# Nanobody substitutions against a bacterial DUF1653 domain

A surface that mixes oily and polar groups poses a double problem. A binder has to cover the exposed hydrocarbon while supplying partners for the polar atoms it takes out of water. The site on this bacterial DUF1653 domain-containing protein is such a surface, with leucines and prolines among glutamates and glutamines, spread over helix, strand and loop.

Target sequence: MHLPPGRYKHFKGNYYQVIGVAKHSETEEPLVVYRSEKDNSLWVRPLAMFTEQVEVNNQLISRFTYLGQDNLSEGI

Starting nanobody: QVQLQESGGGLEQAGDSLRLSCAASGLTEYIYNDGWFRQAPGKEREFVAYINAVSGSTYYTNSVKGRFTISRDNAKNTVYLQMNSLKPEDTAVYYCARPPVGYPPTNAADYAYWGQGTQVTVSS

Predicted starting complex, target first:
Amino acid sequence: MHLPPGRYKHFKGNYYQVIGVAKHSETEEPLVVYRSEKDNSLWVRPLAMFTEQVEVNNQLISRFTYLGQDNLSEGI
Amino acid sequence: QVQLQESGGGLEQAGDSLRLSCAASGLTEYIYNDGWFRQAPGKEREFVAYINAVSGSTYYTNSVKGRFTISRDNAKNTVYLQMNSLKPEDTAVYYCARPPVGYPPTNAADYAYWGQGTQVTVSS
Repeated sequence: MHLPPGRYKHFKGNYYQVIGVAKHSETEEPLVVYRSEKDNSLWVRPLAMFTEQVEVNNQLISRFTYLGQDNLSEGI
Repeated sequence: QVQLQESGGGLEQAGDSLRLSCAASGLTEYIYNDGWFRQAPGKEREFVAYINAVSGSTYYTNSVKGRFTISRDNAKNTVYLQMNSLKPEDTAVYYCARPPVGYPPTNAADYAYWGQGTQVTVSS
């Protein structure tokens, strides 16, 4: 099973690029690899935490909401 | 390419219990969560329950909290809705759905895969 690659919006408003899902080499835990659009930093997070839901203003939303796949070659 | 089939509906008395099942078949390339919706006559389809496929976390609409339990059997690719303490207002056609990960879990318009529905009728 795969997480859709591309752009995601965190429920607090920041944007990230999901590169893929990797396995932790010791535990085999699936980790989402993603890049912050704010400062270009690279992050990992357990797949369970990345895909979790949160309640905001009495609405259940995804912690990260999929926005589709971007053209990564644009930034020259 | 995903097919969903609900089963387990029927006629019950108020206070009784009923378990719905939703069997999924077909190929999925992405992670999909599971949801139950229901539609009473003359009303819009409403969210009932949701289970996260990765974490197992659950969410319920307020009118069913403490009475309904969603669960999933990954080996059988089947999701269940255990409905306890049934009330006449639970009378509806119940639908299972498979929202993709990253979609709003309670918005029916975003769901790609739906079952055919199963009727639950609760008499007083």

All structures and binding effects here are computed predictions, not laboratory measurements. Residues are numbered sequentially along each chain, not by an antibody scheme. Each mutant is built on and compared with the baseline, the best design so far. The first baseline is the starting nanobody, which the model cannot place on the target with confidence.

## p.Val54Phe

Once p.Val54Phe is adopted, the binder is predicted to hold the target more loosely. A compact CDR2 side chain becomes an aromatic ring, which may be too bulky, but neither version docks reliably enough to show a clash. Val54 stays.

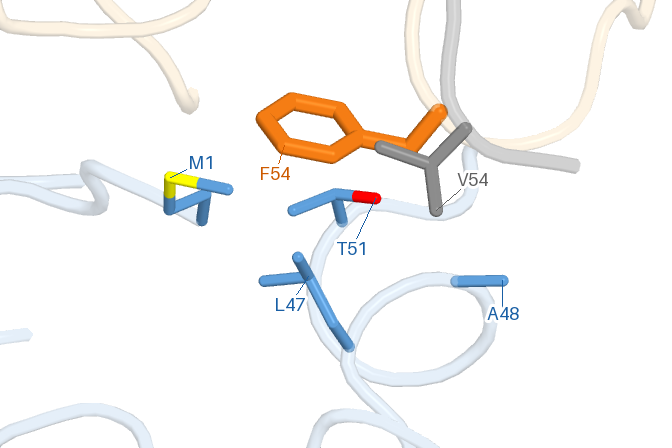
Close-up of p.Val54Phe, with the old side chain in gray, the new one in orange and target Met1, Leu47, Ala48 and Thr51 in blue. Here and below, any dashes link polar atoms that lie close in one sampled model; the text follows the consensus of the predictions, so the two can differ.

## p.Tyr30Arg/p.Ser57Asn

If p.Tyr30Arg/p.Ser57Asn is made, predicted binding is poorer. CDR1 trades a ring for a flexible positive charge, and CDR2 trades a hydroxyl for an amide. The pose remains uncertain and the effects cannot be separated. Neither substitution is kept.

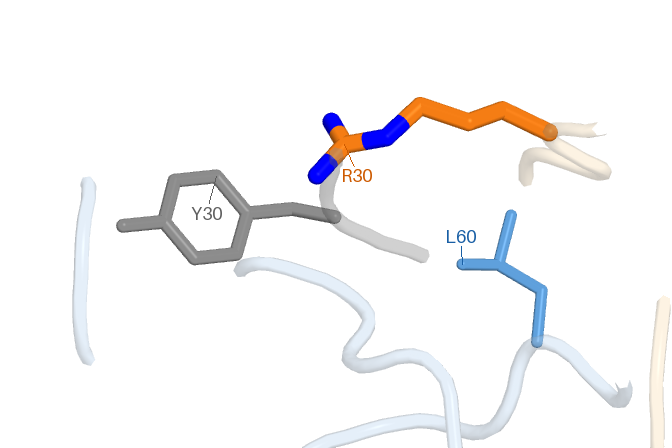
Close-up of p.Tyr30Arg with target Leu60, the old binder laid onto the new pose.

## p.Val101Leu

What is modeled here is p.Val101Leu, and it appears to impair binding. This CDR3 residue stays hydrophobic but grows longer, so shape may matter, though no dependable contacts support that reading. The baseline keeps valine.

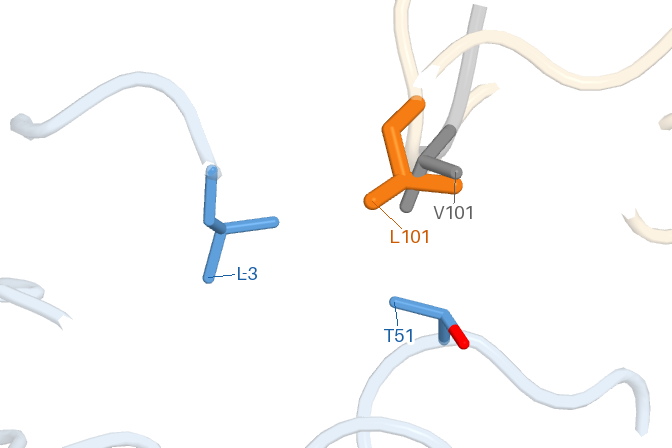
Close-up of p.Val101Leu with target Leu3 and Thr51.

## p.Tyr103Phe

According to the structural model, p.Tyr103Phe leaves binding about the same. The CDR3 ring loses only its hydroxyl, which seems to contribute little while the binder has no settled position. Tyr103 is retained.

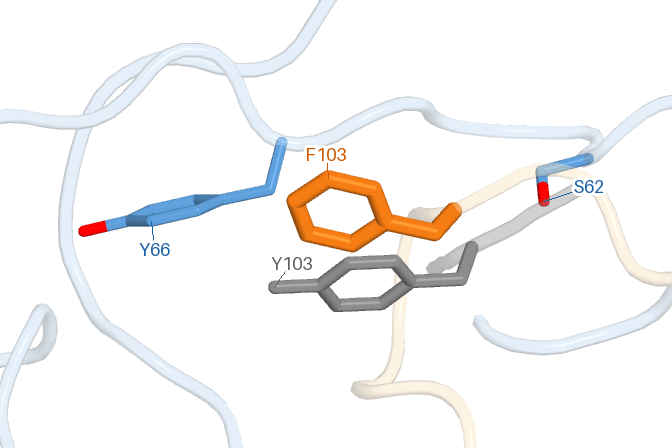
Close-up of p.Tyr103Phe with target Ser62 and Tyr66.

## p.Tyr59Arg

With p.Tyr59Arg in place, the binder is expected to bind more weakly. A broad aromatic face in CDR2 gives way to a charged chain that is costly to bury. That is a possible cause, but the docking is too uncertain to confirm it. The mutant is dropped.

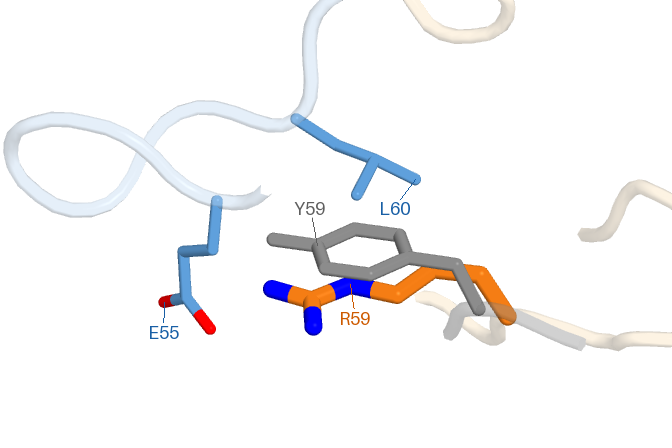
Close-up of p.Tyr59Arg with target Glu55 and Leu60.

## p.Tyr30Val

If p.Tyr30Val is made, binding is likely to be poorer in the model. Again there is no trustworthy pose. Because this CDR1 substitution stands alone, it does suggest that a small hydrophobic group cannot replace the tyrosine, which stays.

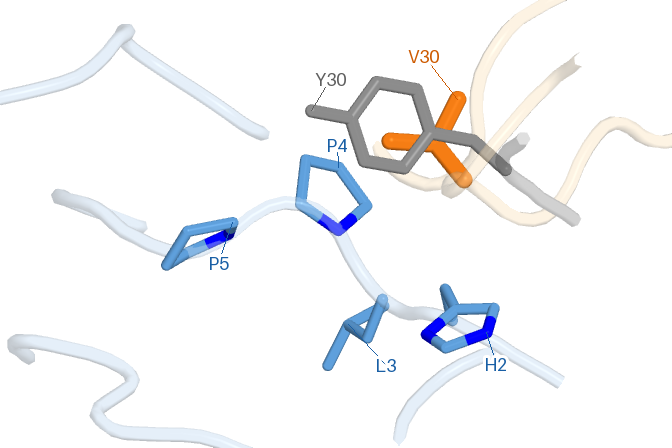
Close-up of p.Tyr30Val with target His2, Leu3, Pro4 and Pro5.

## p.Pro105Tyr

The substitution modeled is p.Pro105Tyr, and it appears to leave binding essentially unaffected. It frees the CDR3 backbone from the proline ring and adds a large side chain, yet the binder still finds no definite position. The baseline is unchanged.

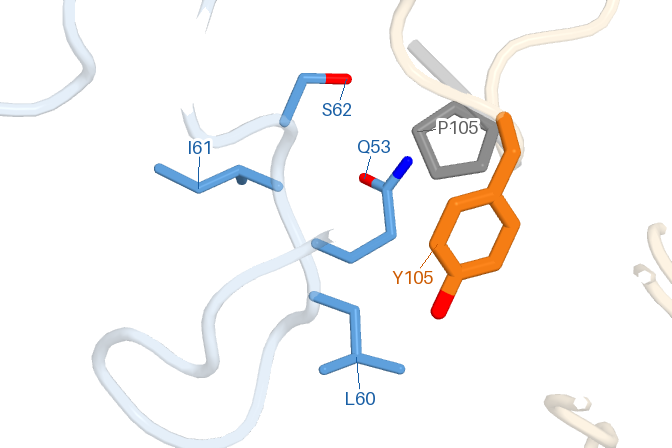
Close-up of p.Pro105Tyr with target Gln53, Leu60, Ile61 and Ser62.

## p.Glu29His/p.Tyr30Lys

According to the model, p.Glu29His/p.Tyr30Lys decreases binding. CDR1 loses an acid and the tyrosine ring, and becomes more positive. The result fits a preference for Tyr30, but without a firm pose or a separate test of His29 the cause is open. Both are discarded.

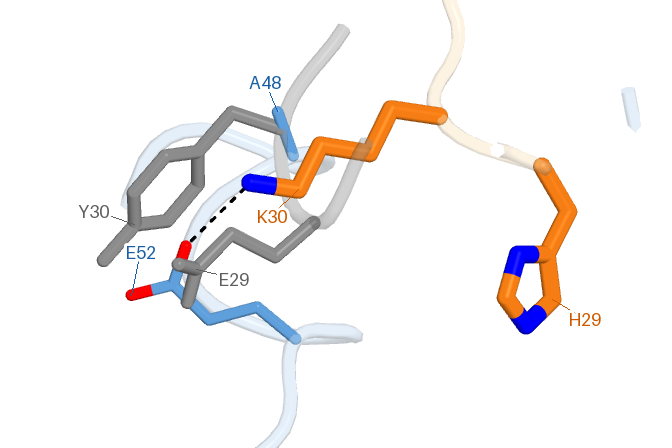
Close-up of p.Glu29His/p.Tyr30Lys with target Ala48 and Glu52, the old binder laid onto the new pose.

## p.Tyr30Pro/p.Asn52Thr

Once p.Tyr30Pro/p.Asn52Thr is adopted, computed binding is looser. Proline restricts the CDR1 backbone, while threonine shortens the polar side chain in CDR2. Either could be responsible, and the unresolved docking offers no explanation. The baseline stands.

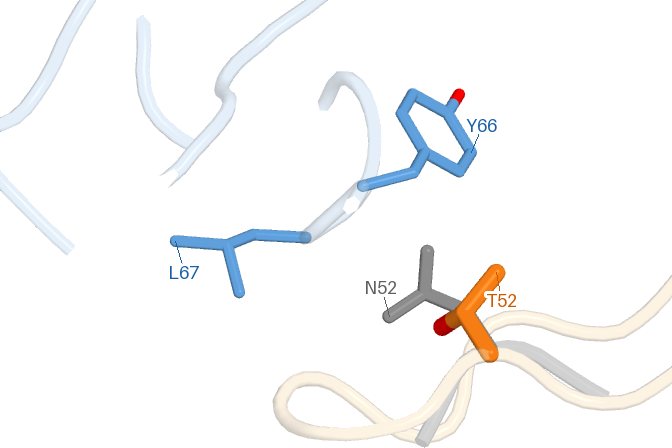
Close-up of p.Asn52Thr with target Tyr66 and Leu67, the old binder laid onto the new pose.

## p.Pro105Asn/p.Ala108Asp

If p.Pro105Asn/p.Ala108Asp is made, the prediction is for poorer binding. CDR3 gains an amide and a negative charge, both of which need partners if buried. No reliable pose shows whether they find any, and neither is carried forward.

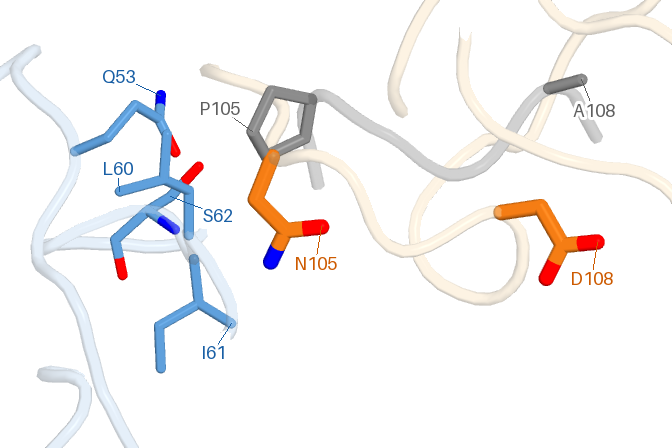
Close-up of p.Pro105Asn/p.Ala108Asp with target Gln53, Leu60, Ile61 and Ser62.

## p.Ile31Tyr/p.Pro104Ser

What is modeled in this case is p.Ile31Tyr/p.Pro104Ser, and it appears to enhance binding. The binder now takes a confident pose, in which Ser104 of CDR3 hydrogen-bonds to the backbone of target Leu60. Proline has no donor to offer such a bond. Tyr31 in CDR1 makes no consistent contact, but it could act indirectly, so the credit belongs to the pair. This mutant becomes the baseline.

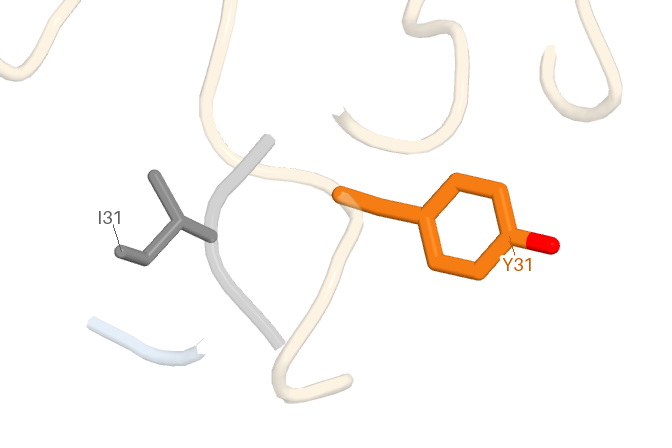
Close-up of p.Ile31Tyr, the old binder laid onto the new pose, with no target residue near enough to be drawn.

## p.Ser55Gly/p.Ser57Gly

According to the model, p.Ser55Gly/p.Ser57Gly sharply decreases binding. In the baseline, each of these CDR2 serines hydrogen-bonds to target Glu52, a natural match of hydroxyl to carboxylate. The glycine version can no longer be placed confidently. Lost hydroxyls and a floppier loop may both contribute, and the serines are kept.

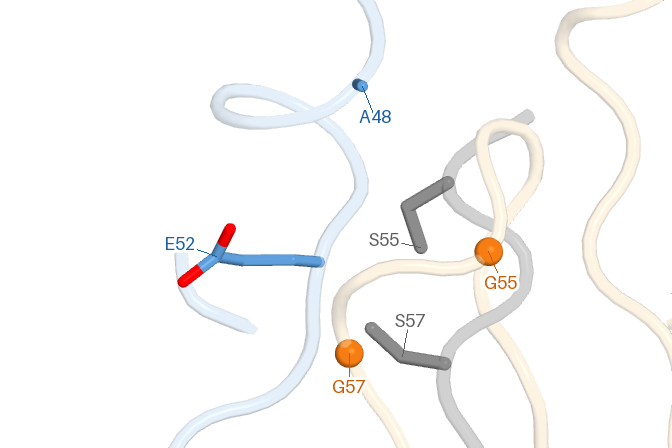
Close-up of p.Ser55Gly/p.Ser57Gly with target Ala48 and Glu52.

## p.Pro99Phe/p.Thr106Val

Once p.Pro99Phe/p.Thr106Val is adopted, the binder is predicted to bind more tightly. The new CDR3 residues themselves do not explain this. Position 99 has no persistent contact before or after, and Val106 loses the packing that threonine had against target Leu60. Binder Pro105 also leaves target Gln53.

The added contacts are in CDR1. Binder Glu29 and Tyr31 form backbone-to-backbone hydrogen bonds with target His2, and Tyr31 packs against target Leu3. The altered CDR3 may let the binder settle closer to the target's N-terminus. Both substitutions enter the baseline.

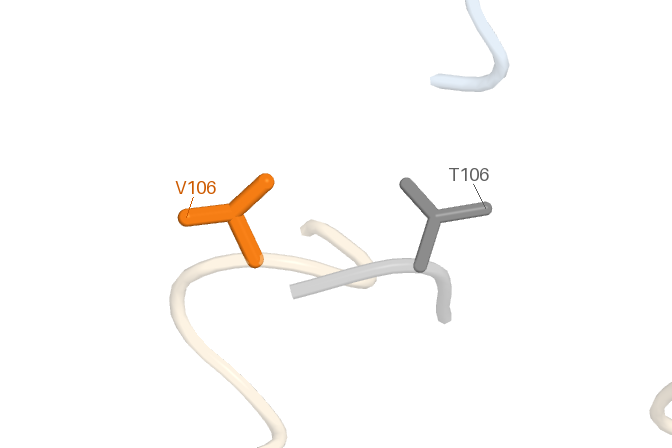
Close-up of p.Thr106Val, the old binder laid onto the new pose, with no target residue near enough to be drawn.

## p.Tyr31His/p.Ser55Arg

If p.Tyr31His/p.Ser55Arg is made, predicted binding is far poorer. Baseline Tyr31 lies against target Met1, His2, Leu3 and Leu47 and hydrogen-bonds to the backbones of Met1 and His2. Binder Ser55 rests on target Ala48 and bonds to Glu52.

The mutant has no dependable pose. Histidine offers less nonpolar surface, and arginine may be too long for the serine's place despite the nearby acid. Their shares of the loss are unknown, and both are rejected.

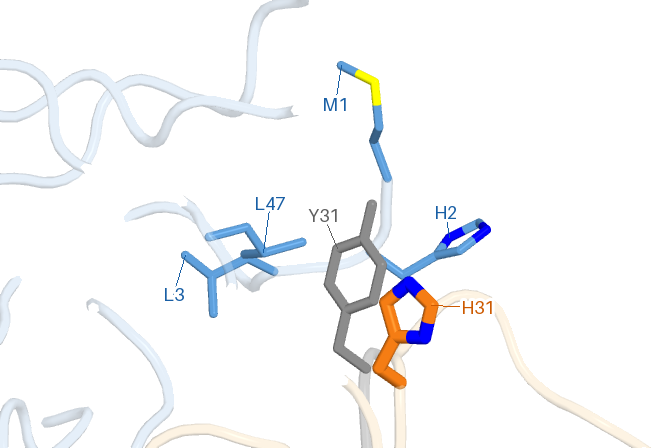
Close-up of p.Tyr31His with target Met1, His2, Leu3 and Leu47.

## p.Tyr59Trp

Here the model is given p.Tyr59Trp, which appears to enhance binding. Binder Tyr59 hydrogen-bonds to target Glu52 and the Gln53 backbone, and packs against Gln53 and Leu60. Tryptophan keeps only the Leu60 packing. Target Gln53 also loses its bond to binder Tyr50 and gains one to the backbone of binder Tyr103.

The contacts alone do not account for the gain. A wider ring may cover the leucine better, which would also fit the poorer prediction for arginine here. Trp59 is carried forward.

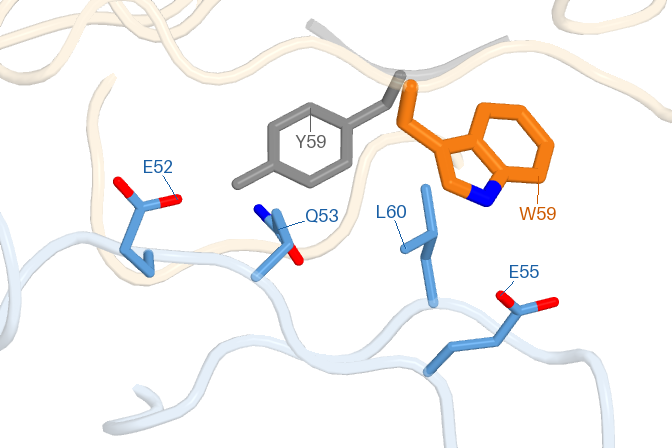
Close-up of p.Tyr59Trp with target Glu52, Gln53, Glu55 and Leu60.

## p.Pro105Ala

According to the structural model, p.Pro105Ala increases binding. Proline sits against target Leu60, whereas alanine packs on target Gln53 and hydrogen-bonds to it through its own backbone. Binder Val106 picks up contact with Leu60 as framework Phe47 loses it.

Freeing the backbone NH may help, but tyrosine and asparagine also free it and brought no predicted gain. Alanine's small size may be what counts, although those residues were tried before the pose settled, and asparagine only with Asp108. Ala105 joins the baseline.

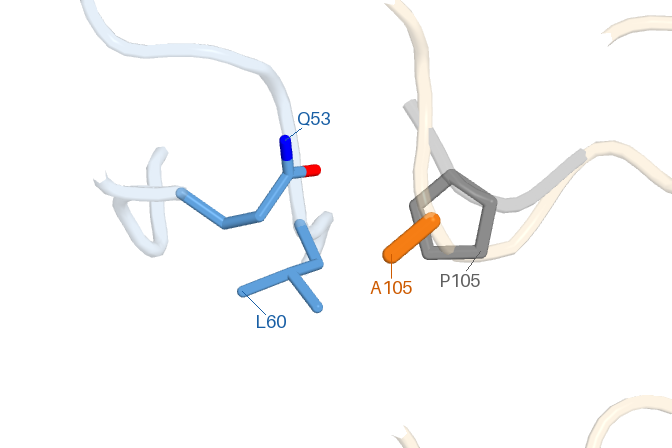
Close-up of p.Pro105Ala with target Gln53 and Leu60.

## p.Pro100Leu/p.Val106Thr

Once p.Pro100Leu/p.Val106Thr is adopted, modeled binding is tighter. Position 100 in CDR3 stays out of steady contact. Val106 only packs on target Leu60, while the restored threonine packs on Gln59 and Leu60 and hydrogen-bonds to the Leu60 backbone. Its hydroxyl adds a polar partner at nearly the same size.

Binder Ser104 regains its bond to that backbone, Trp59 reaches target Asn58, and Val101 meets target Leu3. Binder Tyr31 loses its bond to the Met1 backbone. Leu100 may reshape the loop, and an earlier favorable pair removed Thr106, so threonine cannot take sole credit. Both substitutions are kept.

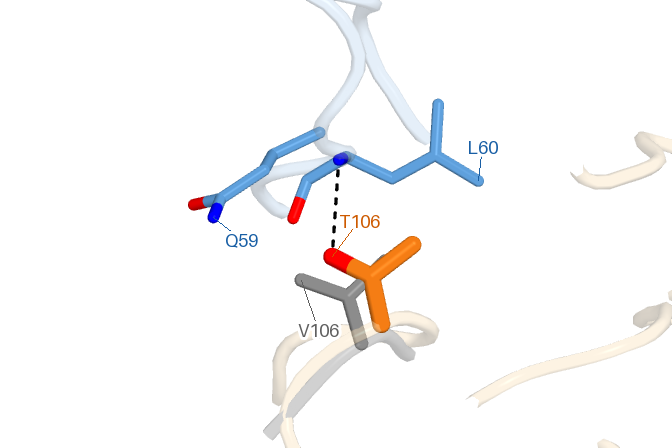
Close-up of p.Val106Thr with target Gln59 and Leu60.

## The resulting design

The best design overall is p.Ile31Tyr/p.Tyr59Trp/p.Pro99Phe/p.Pro100Leu/p.Pro104Ser/p.Pro105Ala. It has a confident modeled interface and is predicted to bind far better than the starting nanobody.

Final sequence: QVQLQESGGGLEQAGDSLRLSCAASGLTEYYYNDGWFRQAPGKEREFVAYINAVSGSTWYTNSVKGRFTISRDNAKNTVYLQMNSLKPEDTAVYYCARFLVGYSATNAADYAYWGQGTQVTVSS

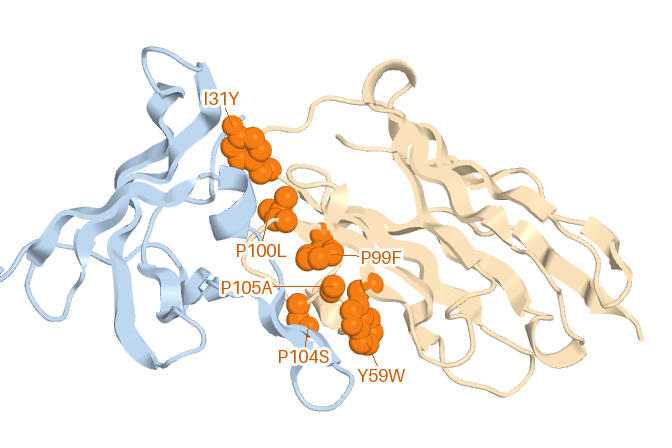
The whole final complex, with the target in pale blue, the binder in pale orange and side chains that differ from the start as orange spheres.

## What this target wants from a binder

At the target's N-terminus, the predictions favor aromatic side chains in CDR1. Binder Tyr30 covers target His2 through Pro5, Tyr31 covers Met1 through Leu3 and Leu47, and Tyr32 rests on Met1. The backbones of binder Glu29 and Tyr31 pair with that of target His2.

Around the target's helical residues, they favor compact side chains. Binder Val54 packs on target Leu47 and Ala48, and Val101 on Leu3 and Thr51. Binder Asn52 hydrogen-bonds to target Thr51, while Ser55 and Ser57 bond to Glu52.

Along the strands, they favor rings for packing and small residues for backbone bonding. Binder Trp59 and Tyr50 lie against target Leu60, with Trp59 also bonding to Glu55, and Phe99 rests on Gln53. Binder Ser104 and Thr106 bond to the Leu60 backbone, and the backbones of Tyr103 and Ala105 bond to target Gln53. Binder Gly102 pairs with the backbone of target Tyr66, on which Tyr103 packs.

The predictions argue against replacing binder Tyr30, enlarging Val54 or Val101, and putting arginine at 59, though that evidence comes from uncertain poses. The largest predicted losses follow removing the hydroxyls at 55 and 57 together, or combining His31 with Arg55. They favor a CDR3 with fewer prolines, but only p.Pro105Ala shows that benefit on its own.